# Mutations in a minibinder against a Runella HTH LytTR-type domain-containing protein

Target, the HTH LytTR-type domain-containing protein from Runella (possibly a single domain): MNPQLFISADLGHQHLFSFDLESIVRLEGVRNYTRFIPAKGQPVITCRSLGLYLEQLPQQFVRVHKSYVINSRYILGINPHSHSILMTDGTSIPISRRKRTTIMRLLGKSRLKSTT

Starting minibinder: IERLFRNVEVAASKFYQAVTGEPMESRAMVEKRMKDLVSAFETLEKKVKGDKKLSKKYGKDLKDFRDFMEFVVETAQEALAAQ

Computed backbone of the complex, before any changes:
Amino acid sequence: MNPQLFISADLGHQHLFSFDLESIVRLEGVRNYTRFIPAKGQPVITCRSLGLYLEQLPQQFVRVHKSYVINSRYILGINPHSHSILMTDGTSIPISRRKRTTIMRLLGKSRLKSTT
Amino acid sequence: IERLFRNVEVAASKFYQAVTGEPMESRAMVEKRMKDLVSAFETLEKKVKGDKKLSKKYGKDLKDFRDFMEFVVETAQEALAAQ
């Protein structure tokens, strides 16, 4: 188990990696801390930075902003005018200016599937 | 010692969830969660500060967790004021 991904052993009697990453909609950096926003249940906050978790997250987790990592499986849509991503939890996530082209292309490929 | 740090993180997250959840938990439950958080931190602090080896090794971590607890409490006070 990777203790750096540890949220809590007492939250539902789960092990260090019992936090089901497939059920996480997004991560949010708040100061030097990280909020995990699950598809079901309440957000959890930890004393670890967002960057620390990103190193260990599967590829479907994309850092679109200094403060935001999204799970691409939970995207509802993309607003090209505001350069933001609508997530299934109803939150609109801004894409950082430096990353707009790269992120929009990455997500566009996913949405287009096969552009043949 | 890792268990004591874990206890603070768990208590902080439970307190944070109690206040920021929809619906917010009852005022009595929020106060219980806050008391548990403070108690967990005091236990950790006493352990670390009472041992020179632990103070040297974990002093920064203790400060980081104090700042974390304060952040969570501030967030909770703002949420309660908006209630």

Every structure, gain, loss and neutral effect described here is a computational estimate, not a measurement.

## Step 1: E2L

Problem: What happens when leucine replaces Glu2, near the start of the binder's helix 1?

Solution: Predicted affinity is higher, and E2L is carried forward. Glu2 has no stable contact, whereas Leu2 grazes target Leu11 and Gln14. A nonpolar side chain may suit this leucine-bearing loop better than a charged one, though such light contact is thin evidence.

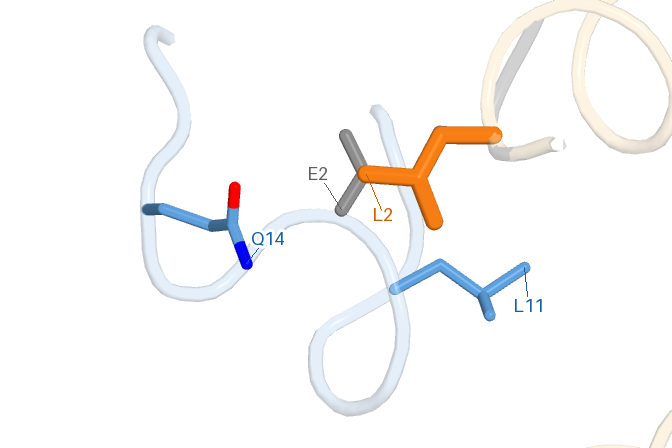
E2L near target Leu11 and Gln14, with the old side chain (gray) overlaid on the new pose, the new side chain orange and target residues blue. Dashes in these pictures mark polar contacts in a single prediction; the discussion ignores those that don't recur across predictions.

## Step 2: F68K

Problem: How does the binder fare with lysine for Phe68, in helix 3?

Solution: F68K is a large predicted loss and is dropped. Phe68 rests against target Tyr33, Ile45, Thr46 and Cys47, with a backbone hydrogen bond to Tyr33. The variant cannot be placed reliably. This largely nonpolar patch probably needs a broad ring, for which a flexible, charged chain substitutes poorly.

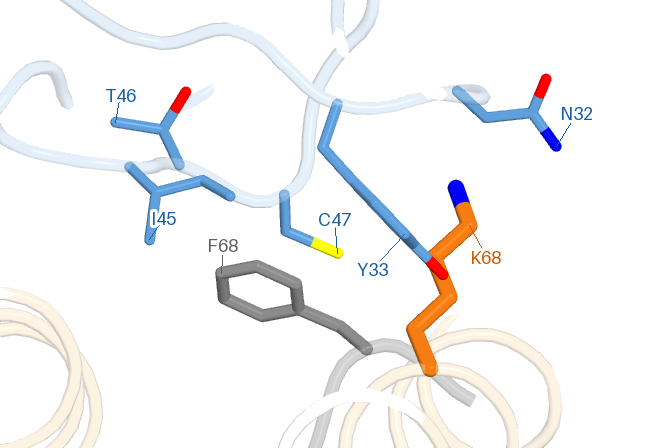
F68K overlaid on the earlier pose, with target Tyr33, Ile45, Thr46 and Cys47.

## Step 3: S13R

Problem: What follows when Ser13, in the binder's helix 1, becomes arginine?

Solution: The variant is a far poorer predicted binder, so Ser13 stays. Serine hydrogen-bonds to the backbone of target Ile45, while arginine leaves the binding mode uncertain. A side chain as short as serine must lie close to the strand to make that bond, suggesting little room for arginine.

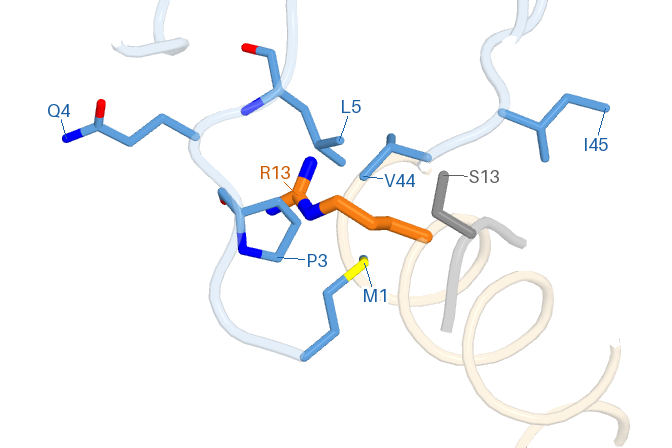
S13R overlaid on the earlier pose, near target Val44 and Ile45.

## Step 4: S13M

Problem: What does uncharged methionine do at the same position?

Solution: S13M is expected to reduce affinity and is set aside. Methionine lacks the hydroxyl that bonds to target Ile45, and no dependable pose emerges. Arginine's charge is therefore unlikely to be the whole difficulty here; size and hydrogen bonding probably matter too.

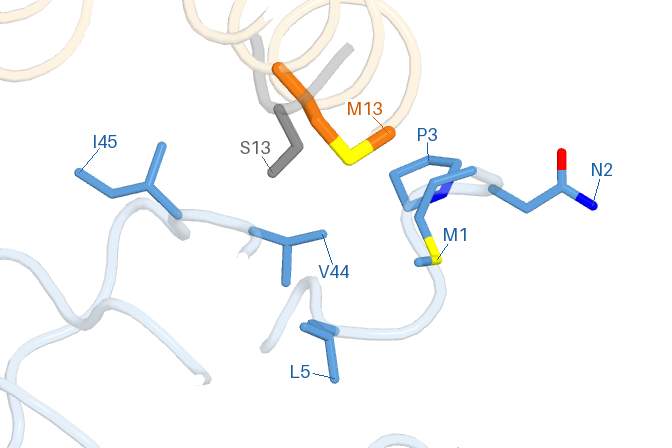
S13M near target Leu5, Val44 and Ile45.

## Step 5: L2I and F65L

Problem: What comes of pairing L2I in helix 1 with F65L in helix 3?

Solution: Predicted affinity is about the same, and neither mutation is kept. Ile2 sits more firmly against target Leu11 and Gln14 than Leu2 does, while Leu65 preserves Phe65's contact with target Cys47. Both sites seem to tolerate another hydrophobic residue, although opposing effects could cancel.

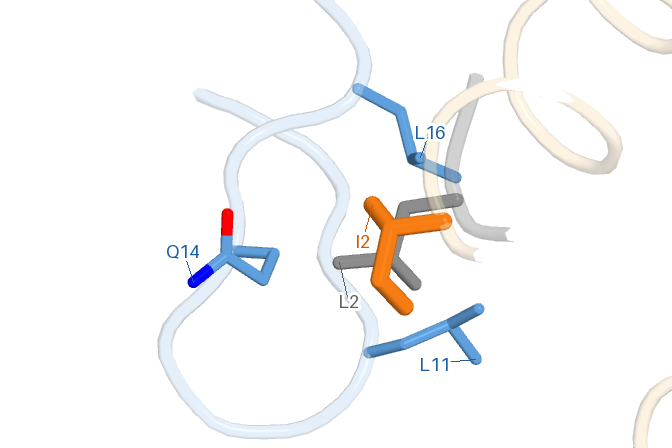
L2I with target Leu11, Gln14 and Leu16.

## Step 6: Q17N

Problem: What is the effect of shortening binder Gln17, in helix 1, to asparagine?

Solution: Q17N brings a large predicted gain and joins E2L in the best design so far. Gln17 lies against target Gln42 and Pro43 and hydrogen-bonds to the Pro43 backbone. Asn17 keeps both Pro43 interactions, gives up Gln42, and the pose shifts. Making the same bond with a shorter side chain may let the binder settle more favorably.

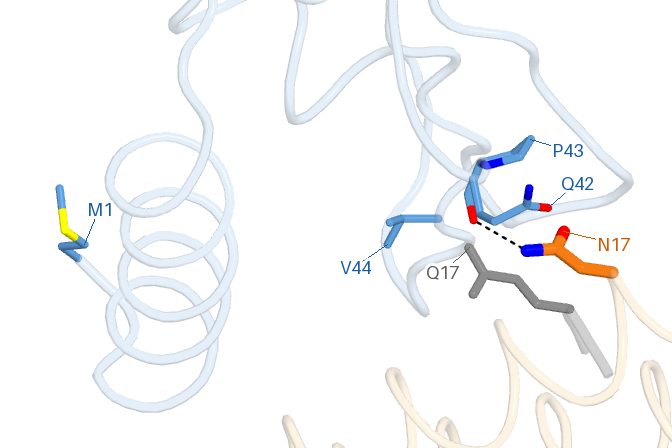
Q17N with target Gln42, Pro43 and Val44.

## Step 7: E9S

Problem: How does serine compare with Glu9 in the binder's helix 1?

Solution: E9S is predicted to be neutral and is not retained. Glu9 touches target Thr46 and hydrogen-bonds to His15 and the Cys47 backbone. In a shifted pose, Ser9 meets target Phe17 instead. Binder Leu2 and Phe5 gain packing around target Leu16, while binder Phe65 loses target Leu11. The new packing may offset the lost bonds.

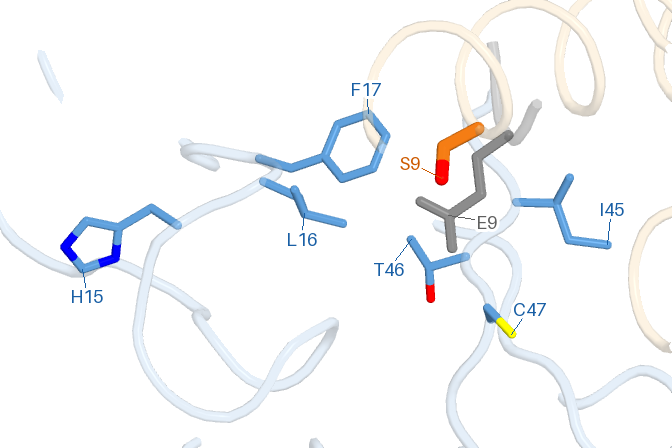
E9S with target His15, Phe17, Thr46 and Cys47.

## Step 8: R6Y

Problem: What does an aromatic tyrosine do in place of binder Arg6, in helix 1?

Solution: Predicted affinity hardly moves, so Arg6 remains. Arginine has no consistent partner here, whereas Tyr6 reaches target Phe6. Elsewhere, binder Phe65 loses target Leu11. An added aromatic contact need not improve the interface as a whole.

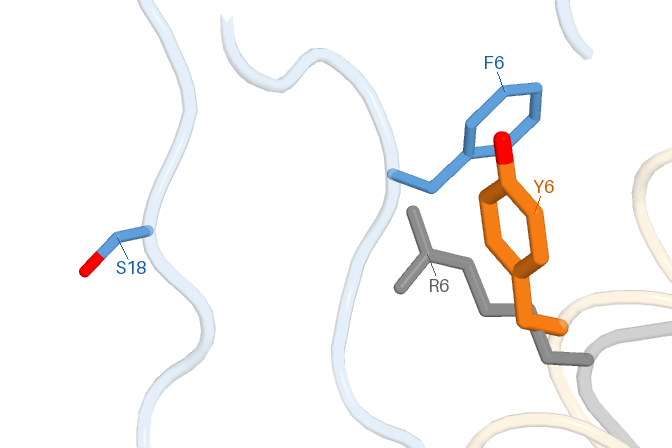
R6Y with target Phe6 and Ser18.

## Step 9: F68G

Problem: What results from exchanging binder Phe68 for glycine?

Solution: F68G is predicted to destabilize the complex greatly and is rejected. The ring that covers target Tyr33 and Ile45 through Cys47 is gone, and the pose becomes unreliable. Glycine also tends to weaken helices, but the similar result with lysine points to lost packing as the shared cause.

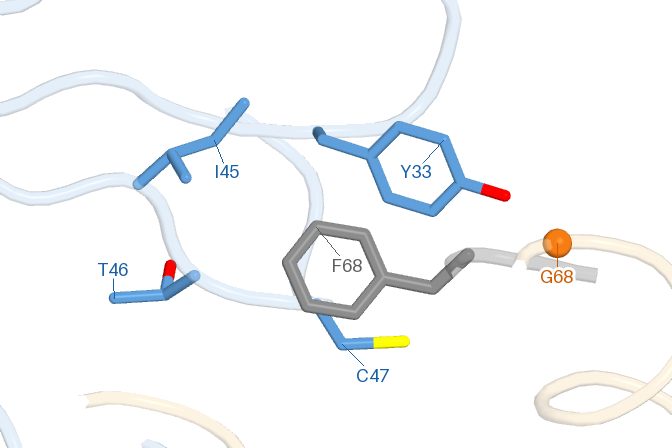
F68G overlaid on the earlier pose, with target Tyr33, Ile45, Thr46 and Cys47.

## Step 10: S13N and F68W

Problem: How do asparagine at binder position 13 and tryptophan at 68 fare together?

Solution: Predicted affinity is lower, and both are discarded. Asn13 keeps the bond to target Ile45 and adds contact with Val44. Trp68 covers the same patch as Phe68, but bonds to the target's Thr46 backbone instead of Tyr33. The pose shifts: binder Asn17 gains target Gln42, but binder Glu9 loses target Thr46 and Cys47, and binder Tyr16 loses target Arg35. Added bulk may displace these neighbors, though neither mutation can be blamed alone.

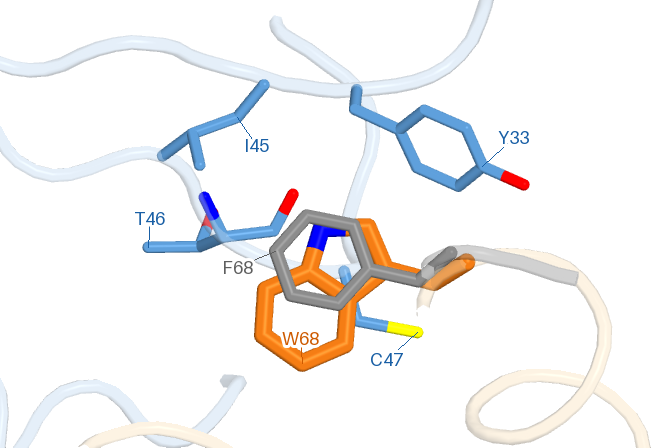
F68W with target Tyr33, Ile45, Thr46 and Cys47.

## Step 11: A28E

Problem: What happens when Ala28, in the binder's helix 2, becomes negatively charged glutamate?

Solution: A28E leaves predicted affinity essentially unchanged and is not kept. Neither side chain makes lasting contact with the target, which probably explains why the charge matters little.

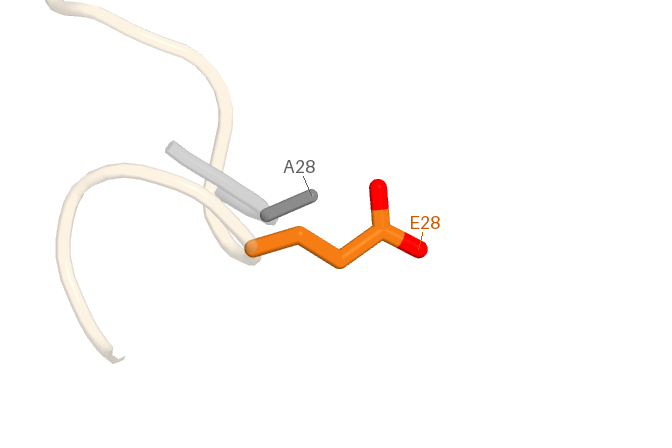
A28E, with no target residue near enough to be drawn.

## Step 12: E9N

Problem: How does asparagine perform in place of binder Glu9?

Solution: The variant is a better predicted binder, and E9N joins E2L and Q17N. Glu9's contacts with target His15, Thr46 and Cys47 give way to packing on target Phe17 and a hydrogen bond to the Ile45 backbone. Binder Leu2, Phe5 and Arg6 gain target Gln14, Leu16 and Phe17 respectively, while binder Phe65 loses target Leu11. Serine also reaches target Phe17 without a predicted gain, so the amide's bond may make the difference.

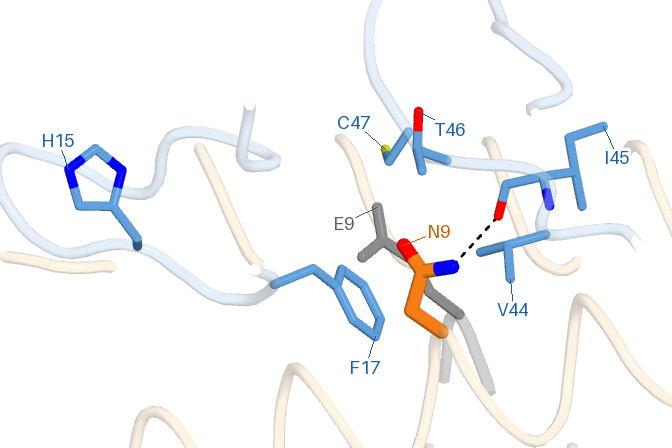
E9N with target His15, Phe17, Ile45 and Cys47.

## Step 13: F65A and F71E

Problem: What follows when two phenylalanines in the binder's helix 3 become Ala65 and Glu71?

Solution: Predicted affinity is much lower, so both phenylalanines stay. Phe65 contacts target Leu16 and Cys47, and Phe71 lies across target Val30, Arg31 and Tyr33. The variant has no trustworthy placement. Loss of nonpolar packing is a likely cause, but the two contributions cannot be separated.

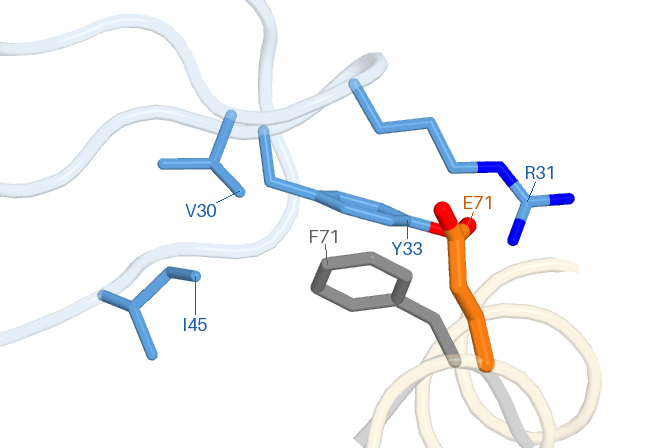
F71E overlaid on the earlier pose, with target Val30, Arg31 and Tyr33.

## Step 14: F65Y

Problem: What is the effect of adding a hydroxyl to binder Phe65, making tyrosine?

Solution: F65Y is a predicted loss and is dropped. Tyr65 holds target Cys47 but loses Leu16. Binder Asn9 also loses its bond to target Ile45, although binder Asn17 gains packing on target Pro43. With leucine apparently tolerated in step 5, this site may prefer a wholly nonpolar side chain.

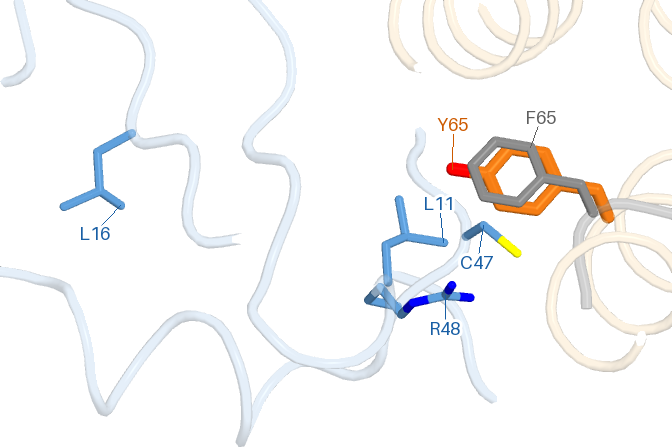
F65Y with target Leu11, Leu16, Cys47 and Arg48.

## Step 15: N17R

Problem: How does arginine compare with asparagine at binder position 17?

Solution: N17R is predicted to destabilize the complex, and Asn17 stays. Arg17 retains the hydrogen bond to the target's Pro43 backbone and adds contact with Gln42, so the contacts alone do not explain the result. Glutamine also reaches Gln42 and fares worse than asparagine, which suggests a preference for a short side chain.

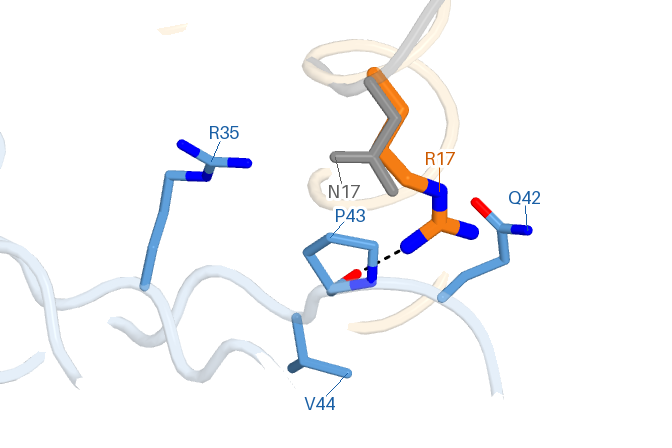
N17R with target Arg35, Gln42 and Pro43.

## Step 16: D67N

Problem: What does neutralizing binder Asp67, in helix 3, to asparagine do?

Solution: There is no clear predicted gain or loss, and Asp67 remains. Both residues merely brush target Tyr33, so the charge seems unimportant. Binder Phe5 and Phe65 lose contact with target Leu16 at no evident cost.

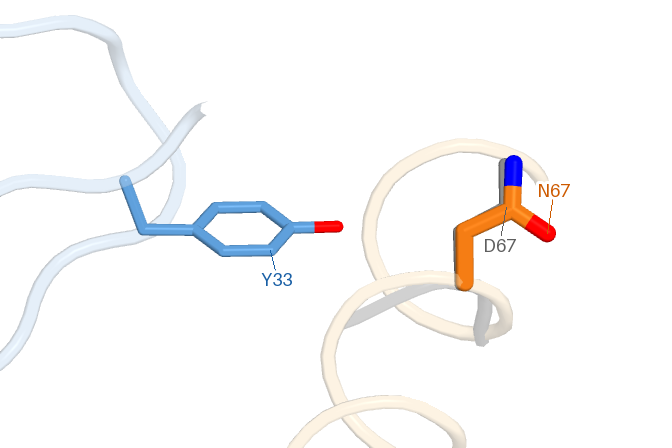
D67N beside target Tyr33.

## Step 17: N9E and F15L

Problem: What happens in the binder's helix 1 when Asn9 returns to glutamate and Phe15 becomes leucine?

Solution: The pair is expected to enhance affinity, and both mutations are carried forward. Glu9 keeps target Phe17, adds Thr46, and bonds to the backbone of Cys47 instead of Ile45. Neither Phe15 nor Leu15 has a steady target partner. Binder Tyr16 and Asn17 gain packing on target Val30 and Pro43 respectively, while binder Phe65 loses target Leu16 and binder Glu74 loses its salt bridge to target Arg31.

This step alone cannot divide the credit. However, the variant differs from the step 6 design only by F15L, suggesting that Leu15 helps indirectly, perhaps by adjusting how the helices pack.

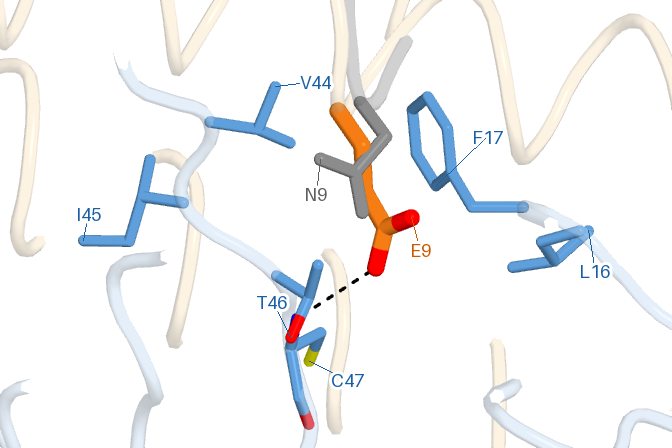
N9E with target Phe17, Ile45, Thr46 and Cys47.

## Step 18: L2I

Problem: How does isoleucine at binder position 2 fare on its own?

Solution: The variant is a comparable predicted binder, so Leu2 stays. Leucine now contacts target Leu11, Gln14 and Leu16. Ile2 keeps the first two, and binder Arg6 picks up target Leu16. As in step 5, the loop seems to accept either branched shape.

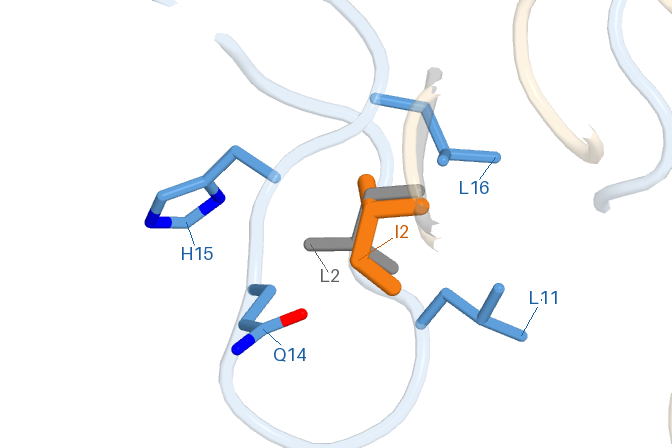
L2I with target Leu11, Gln14, His15 and Leu16.

## Step 19: R6K and A28E

Problem: What comes of combining R6K in helix 1 with A28E in helix 2?

Solution: Predicted affinity stays roughly level, and neither mutation is adopted. Arg6 rests on target Phe17, whereas Lys6 only skims target Leu16; position 28 still has no stable contact. Together with R6Y, this suggests that position 6 is permissive.

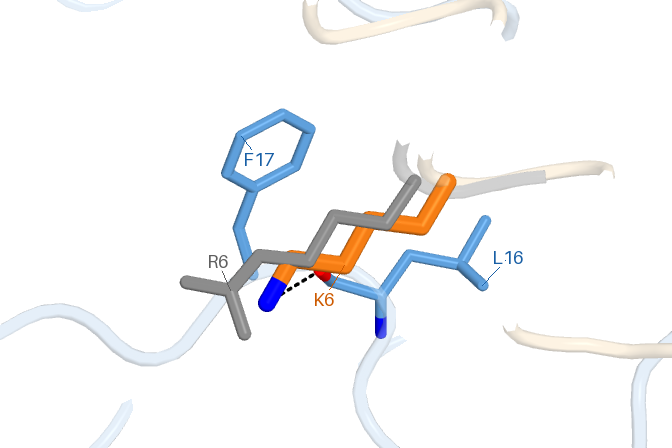
R6K with target Leu16 and Phe17.

## The final design and what this target wants

The best design overall comes from step 17. It differs from the start by E2L, F15L and Q17N, is a far better predicted binder, and has a confidently modelled interface.

Final sequence: ILRLFRNVEVAASKLYNAVTGEPMESRAMVEKRMKDLVSAFETLEKKVKGDKKLSKKYGKDLKDFRDFMEFVVETAQEALAAQ

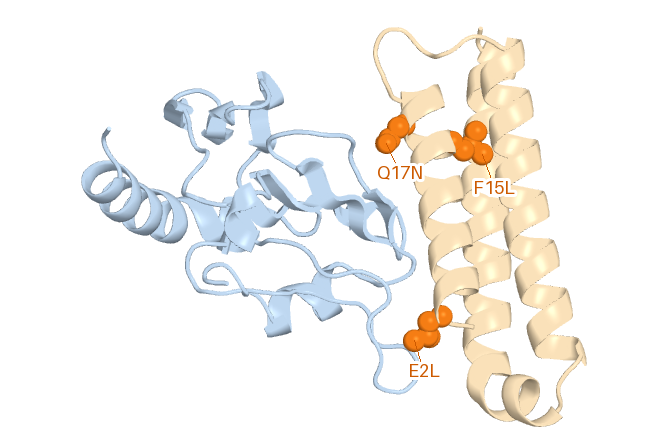
The final complex, with the target pale blue, the binder pale orange and side chains that differ from the start as orange spheres.

On the binder's helix 3, the predictions favor nonpolar packing: Phe68 on the target patch from Tyr33 and Ile45 through Cys47, and phenylalanine or possibly leucine at 65 beside target Cys47. Phe71 covers target Val30, Arg31 and Tyr33, though it is never varied alone.

On helix 1, they favor short polar side chains that bond to the target's backbone: Ser13 to Ile45 and Asn17 to Pro43. Glutamate or asparagine at 9 supplies another backbone bond. Leucine or isoleucine suits position 2, Tyr16 packs against the target's strands, and leucine appears helpful at 15. Binder positions 6, 28 and 67 tolerate the substitutions tried.

The predictions disfavor long side chains at 13 and 17, lysine or glycine at 68, tyrosine at 65, and the pairs S13N with F68W and F65A with F71E.